# Reading the interface between a minibinder and a DUF3024 protein

The surface this binder covers runs from a largely hydrophobic patch of beta sheet, across a neighboring helix, to the loops around the target's C-terminus. The target is a bacterial DUF3024 domain-containing protein, and the sequence shown may be just one domain of it.

Target: MLHQVNLSFKIRGNSVTIFENRAPWHEGIKERTSMKIAQFRYDEKSGKWRLHYPDRNERWHEYWDMEPTKRIGKILAEIDDDPTGIFWG

The starting minibinder, 94 residues long: EFDFSEDNLSEEELREIVREFLKRLLKNRESRGKFGKSRPFREFRWLWRDNPPIPRKAYKAFKKIAKKYEGNLEEAEEALEEFIEKLKEKYGLN

The predicted pose of the binder on its target:
Amino acid sequence: MLHQVNLSFKIRGNSVTIFENRAPWHEGIKERTSMKIAQFRYDEKSGKWRLHYPDRNERWHEYWDMEPTKRIGKILAEIDDDPTGIFWG
Amino acid sequence: EFDFSEDNLSEEELREIVREFLKRLLKNRESRGKFGKSRPFREFRWLWRDNPPIPRKAYKAFKKIAKKYEGNLEEAEEALEEFIEKLKEKYGLN
Repeated sequence: MLHQVNLSFKIRGNSVTIFENRAPWHEGIKERTSMKIAQFRYDEKSGKWRLHYPDRNERWHEYWDMEPTKRIGKILAEIDDDPTGIFWG
Repeated sequence: EFDFSEDNLSEEELREIVREFLKRLLKNRESRGKFGKSRPFREFRWLWRDNPPIPRKAYKAFKKIAKKYEGNLEEAEEALEEFIEKLKEKYGLN
């Protein structure tokens, strides 16, 4: 039980989803919990990435504070910086 | 900074970019104590996700309180919990 939080991702088709995972710790240990953080999708027609955030029902919505971009680095920087608090709180 | 070029980003390259990003991000945020360990950060995250877009000023105020009490976890949590309750009242949220 050395690490309580890790980050993982899945690539499915043209989308990448980022998860925050918590390992069980010693009291009431039953299962890992996993929370959706962000998703970015590549649109083949435009060649641009579009960033999304989840609502509480895990439905994805396009992130309002950023234009679609060809630069994945901008997507990653926005997730890291999280200037609106929508990804990490 | 990573760029996806028209010519070139294979799925394998994308995996490496994201993997390296998450590794660095986890290290950074652990050193700052920012991964959703306390109740107030979790409550704000859900409130925000349920009610976008709440004014960005709310998140800025939340961060200022968290920074002001950095190093005193109990005081920070009390102040942040009080802020969240006032925010819910002000905007009629639950």

All structures and binding effects here are model predictions, and experiments might show something different.

At the start, binder helix 1 lies across target L7, F9, I11, L76 and D80. Helix 2 meets the target's tail around W88, and helix 3 reaches target D65 and T84. Each candidate makes replacements in the working design, the best sequence so far, and is compared with it. Replacements always refer to the binder.

## Helices 1 and 3 and the target's acidic side

Together, E6D, Y59H and K60R leave the binder's predicted hold on the target tighter. Binder Y59 rests against target T84 and G85. H59 keeps those contacts and adds hydrogen bonds to the backbone of target P83, G85 and G89, perhaps because its small polar ring fits the loop more closely. Binder D6 only grazes the target and R60 has no steady contact. Histidine is the plausible contributor, though it is not tested alone. All three replacements enter the working design.

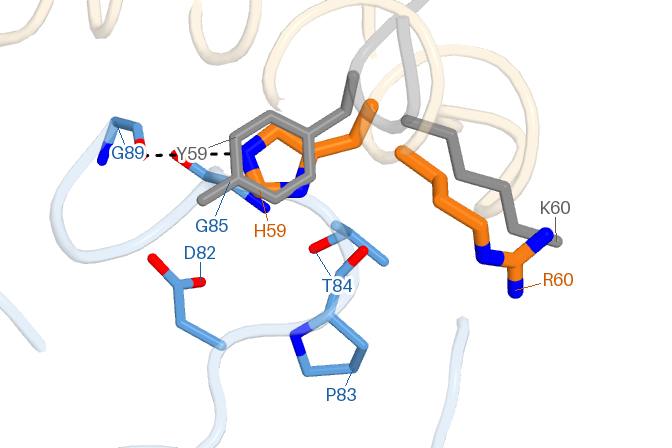
Y59H and K60R near target P83, T84, G85 and G89, with old side chains in gray, new ones in orange and target residues in blue. Dashes in these pictures mark polar contacts in a single prediction; only those that persist from model to model count as bonds in the text.

Swapped into the working design, D7E, E30R and R56K make no appreciable difference to predicted binding. Binder position 7 stays out of contact, while R30 gains a hydrogen bond to the backbone of target V5. Binder K56 keeps the arginine's salt bridge to target D65 but loses the one to E78. Gain and loss may cancel, or both may be minor. The working design stands.

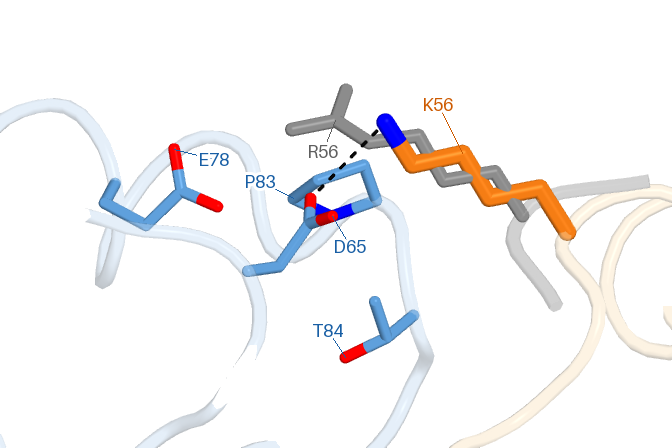
R56K beside target D65, E78 and P83.

Once F21R, W46D and R56K are in the sequence, affinity is predicted to be higher. Binder F21 packs against target L76, I79 and D80. In a shifted pose, R21 lays its aliphatic stem on L76 and A77 and forms a salt bridge with D80, as binder R29 now does too. Arginine seems suited to this border between hydrophobic and acidic surface, although the credit cannot be separated. Binder D46 gives up the tryptophan's contacts with target M35 and R56, and binder K56 settles against target W64. This becomes the working design.

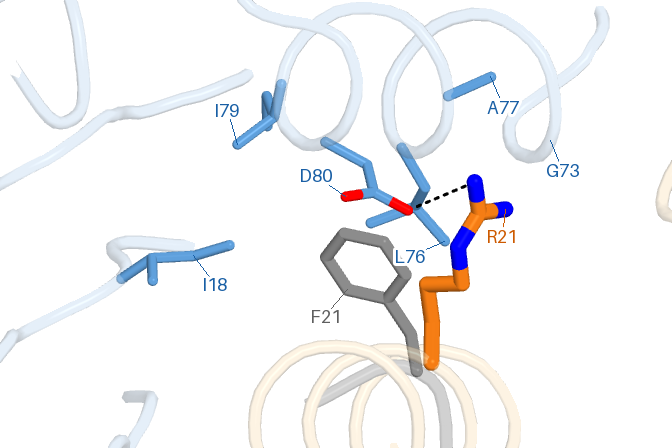
F21R beside target L76, A77, I79 and D80.

The predicted effect of R21F, R29Y and H59K is that binding gets much weaker. Binder F21 recovers its earlier packing and Y29 finds no steady partner, so both salt bridges to target D80 vanish. On helix 3, K59 trades the histidine's current hydrogen bonds to target D65 and T84 for a salt bridge with D82. The pose shifts, and the new charge pair apparently cannot repay the losses. None of these is kept.

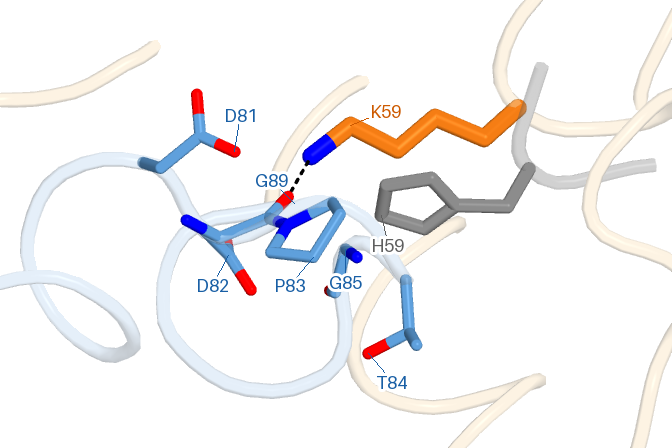
H59K near target D82, P83, T84 and G85, with the old binder laid onto the new pose.

## Around the target's C-terminal tail

Given E1N, R49G and F62M, the candidate is expected to fall far short of the working design in binding. Binder position 1 has no steady contact either way. Binder R49, in helix 2, packs against target P54 and D55 and shares a backbone hydrogen bond with target R56, whereas glycine merely brushes that residue and may also destabilize the helix. Binder M62 loses the phenylalanine's contact with target T84. Either loss could matter, and the candidate is dropped.

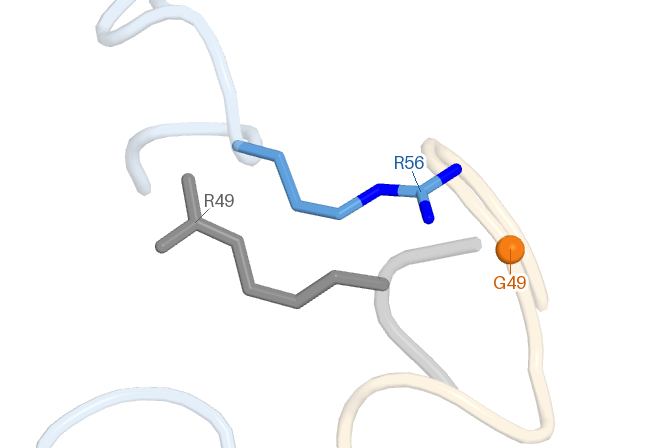
R49G near target R56, with the old binder laid onto the new pose.

F35K loosens the binder's modelled grip. Binder F35, in the loop after helix 1, sits against target V5, L7 and W88. Lysine holds none of them, and the pose shifts, with binder E11 and L14 leaving target I11. A charged side chain probably suits this hydrophobic patch poorly, and phenylalanine stays for now.

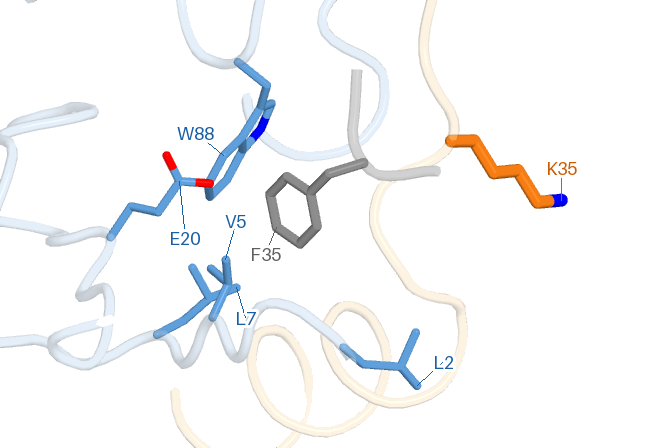
F35K near target V5, L7 and W88.

Introducing L25A, K56E and H59E severely impairs predicted binding. No reliable pose emerges, so we can reason only from the old contacts. Binder L25 lies against target D80 and W88, K56 against W64, and H59 hydrogen bonds to D65 and T84. Alanine would remove packing, and the glutamates could be repelled by target D65. The set is discarded.

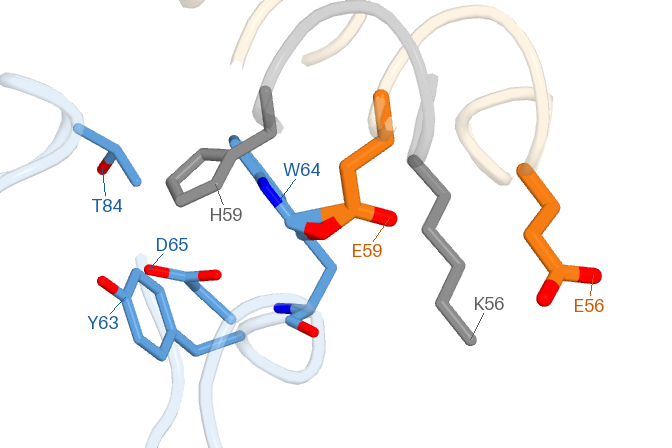
H59E and K56E with target Y63, W64, D65 and T84.

With F35I in place, predicted affinity rises. Isoleucine keeps the contact with target W88 while giving up the phenylalanine's contacts with V5 and L7, so the contacts alone do not explain the gain. Set beside the lysine result, it suggests that this position prefers a hydrophobic side chain but needs no aromatic ring. I35 joins the working design.

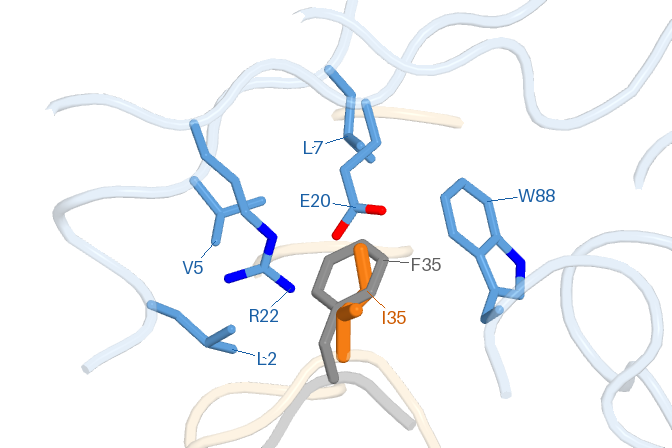
F35I near target V5, L7 and W88.

F44T is predicted to make binding much weaker. Binder F44, in helix 2, covers target T84, and the short threonine has no steady contact. Elsewhere, binder R29 loses its bonds to target D80, and new contacts from binder F41 and W48 do not compensate. The ring may help seat the helices as well as touch the target. F44 is retained.

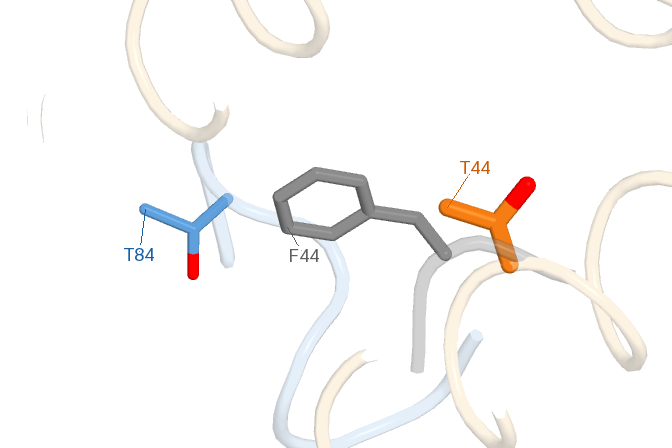
F44T beside target T84.

With E30D, the candidate is expected to bind far less well than the working design. Binder E30 only skims target L2, and aspartate makes no steady contact, which hardly explains so large an effect. Aspartate is a poorer helix former than glutamate or the arginine tolerated here earlier, so the cost may lie within helix 1. Glutamate stays.

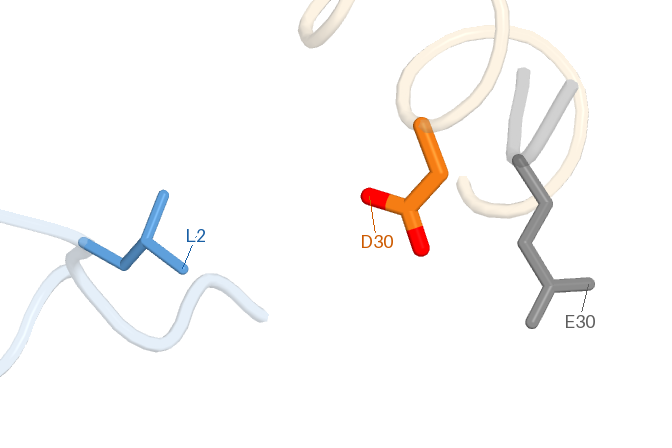
E30D near target L2.

E30D, G36S and F62L leave the predicted hold much looser. Binder D30 again has no partner, S36 loses the glycine's faint touch on target W88 and G89, and L62 loses target T84. Binder R21 also lets go of its salt bridge to target D80. Since E30D is so costly alone, we learn little about the other two, and none is adopted.

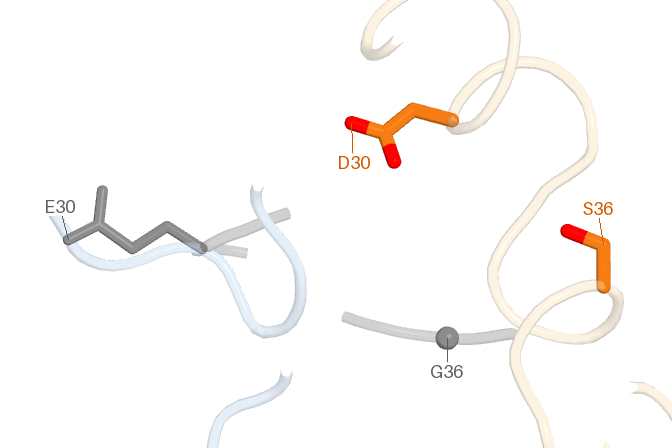
G36S and E30D, with the old binder laid onto the new pose and no target residue close enough to draw.

Placed in the working design, K37H, D50A and K56R sharply reduce computed binding. Binder K37 hydrogen bonds to the backbone of target D81, D82 and G89, while histidine only grazes target R22. Binder A50 still touches target R56 but cannot form the aspartate's salt bridge. The binder's own R56 regains salt bridges to target D65 and E78 in a shifted pose. Since arginine served there in earlier working designs, the other two replacements are likelier causes. All are set aside.

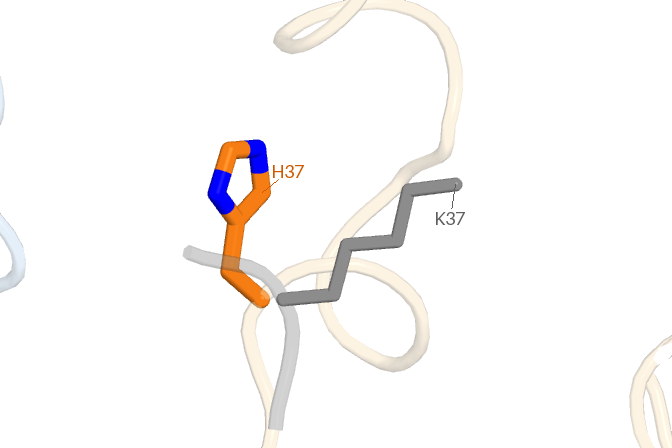
K37H, with the old binder laid onto the new pose and no target residue near enough to show.

Once R15L, I35E and R45K are present, predicted affinity is far lower. Binder L15 keeps target I11 but loses F9, and E35 leaves target W88, echoing the earlier charged replacement there. Binder K45 still touches target I86 and G89 but lacks the arginine's packing and backbone hydrogen bond with W88. The pose shifts, plausibly because that tryptophan loses partners on two sides. The working design is unchanged.

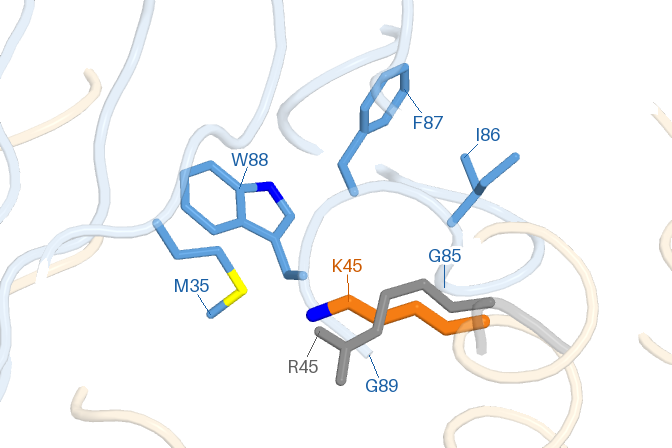
R45K beside target I86, W88 and G89.

## Helix 1 on the sheet and helix 2 on the tail

With V18L, binding is predicted to get weaker. Binder V18 touches target F9, and leucine also reaches I11, V16, F40 and L76. Yet binder I17 leaves target I72, and R21 loses its salt bridge to D80. The larger side chain may wedge helix 1 out of position, so extra local contact need not help the whole interface. Valine remains.

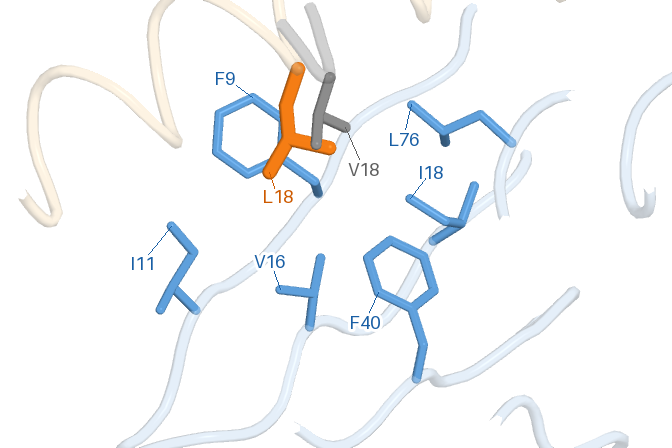
V18L among target F9, I11, V16, F40 and L76.

Given L14K, L26I and R29A, the candidate is expected to trail the working design in binding. Binder L14 nestles among target I11, W49 and I72, where lysine finds no steady contact. Binder A29 gives up the arginine's bonds to target D80. In the shifted pose, I26 packs against target L7, S8 and F9, more than the leucine does, but apparently too little to offset the losses. The set is not carried forward.

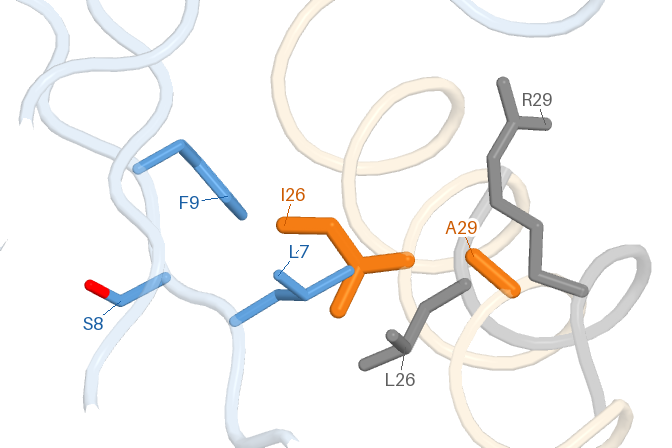
L26I and R29A with target L7, S8 and F9, the old binder laid onto the new pose.

R15E, R45Q and D50S greatly loosen the modelled hold. Binder E15 still packs against target F9 and I11 despite its reversed charge. Binder Q45 replaces the arginine's contacts along the tail with a hydrogen bond to the backbone of target F87, and S50 loses the salt bridge to target R56. The pose shifts, and the local losses point toward helix 2 without isolating a cause. The candidate is dropped.

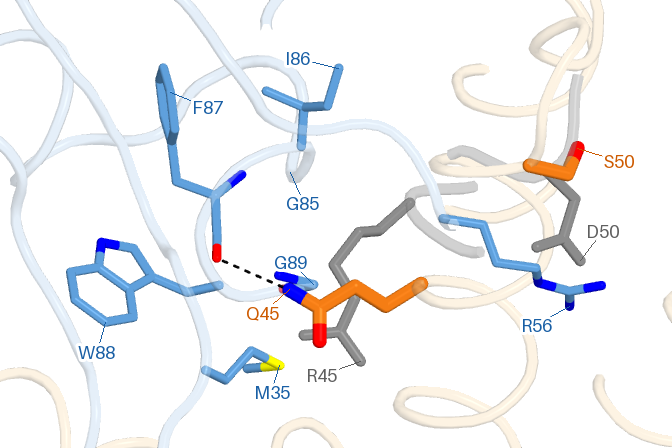
R45Q and D50S near target R56, F87, W88 and G89.

Swapping in R21K, L22F and P52Q strongly impairs predicted binding. Binder K21 touches target G73 instead of L76, A77 and D80, so positive charge alone does not reproduce the arginine's contacts. Binder F22 keeps target L7, F9 and I18 and adds S8, but L14 and I17 leave target I72, perhaps pushed off by the added bulk. Binder Q52 loses the proline's packing against target D55 and H61. None is retained.

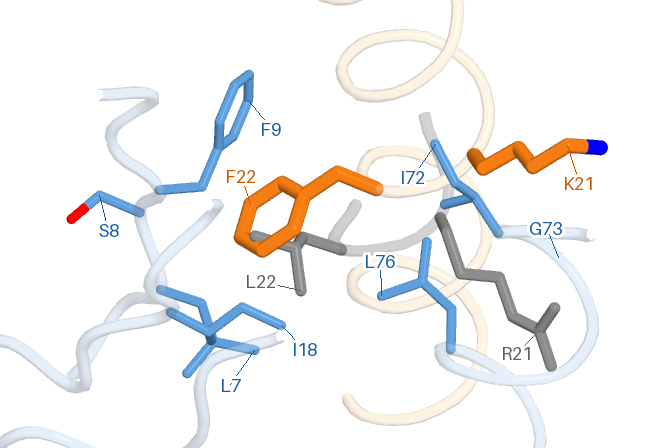
L22F and R21K near target L7, F9, I18, G73 and L76.

With D6A, L14F and L26A, predicted affinity is much lower. Binder A6 touches target W49 but loses the backbone hydrogen bond with K70. F14 keeps the leucine's partners and adds target V16, while A26 packs against target L7, which the leucine only grazes. The pose shifts, however, and binder R21 loses its salt bridge to target D80. Crowding at position 14 is one possible reason. The working design stays.

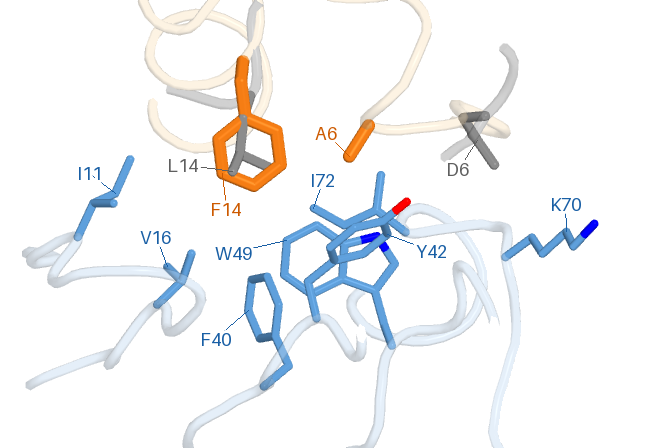
L14F and D6A near target V16, W49, K70 and I72.

## What the target asks of a binder

The best design overall carries E6D, F21R, F35I, W46D, R56K, Y59H and K60R. It is predicted to bind far better than the start, with a confidently modelled interface.

Final sequence: EFDFSDDNLSEEELREIVRERLKRLLKNRESRGKIGKSRPFREFRDLWRDNPPIPKKAHRAFKKIAKKYEGNLEEAEEALEEFIEKLKEKYGLN

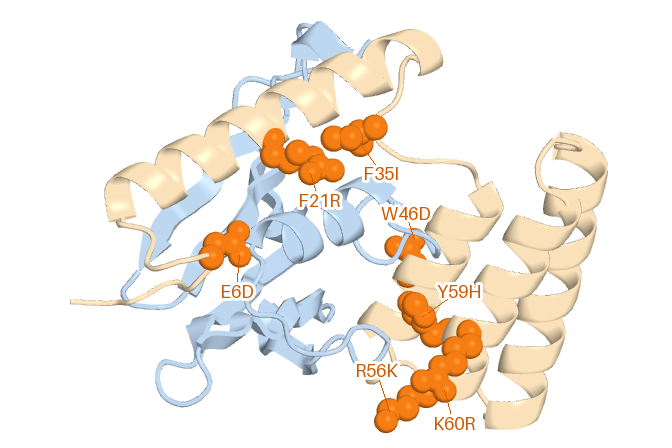
The final complex, with the target in pale blue, the binder in pale orange and side chains that differ from the start as orange spheres.

Along the target's sheet, the predictions favor modest aliphatic side chains at binder positions 14, 18 and 22. Beside target D80, they favor arginines at 21 and 29. Around target W88, they favor L25, a hydrophobic residue at 35, with isoleucine the best tried, and R45. Near target T84 and D65, the preferred arrangement has phenylalanines at 44 and 62 and histidine at 59. Binder K37, R49 and D50 supply backbone hydrogen bonds and a salt bridge to target R56.

The clearest things to avoid, each tested alone, are leucine at 18, aspartate at 30, lysine at 35 and threonine at 44. The other preferences are less certain because they rest on combined replacements. Across the interface, the predictions favor side chains that fit without disturbing the contacts of helix 1 with target I72 and D80.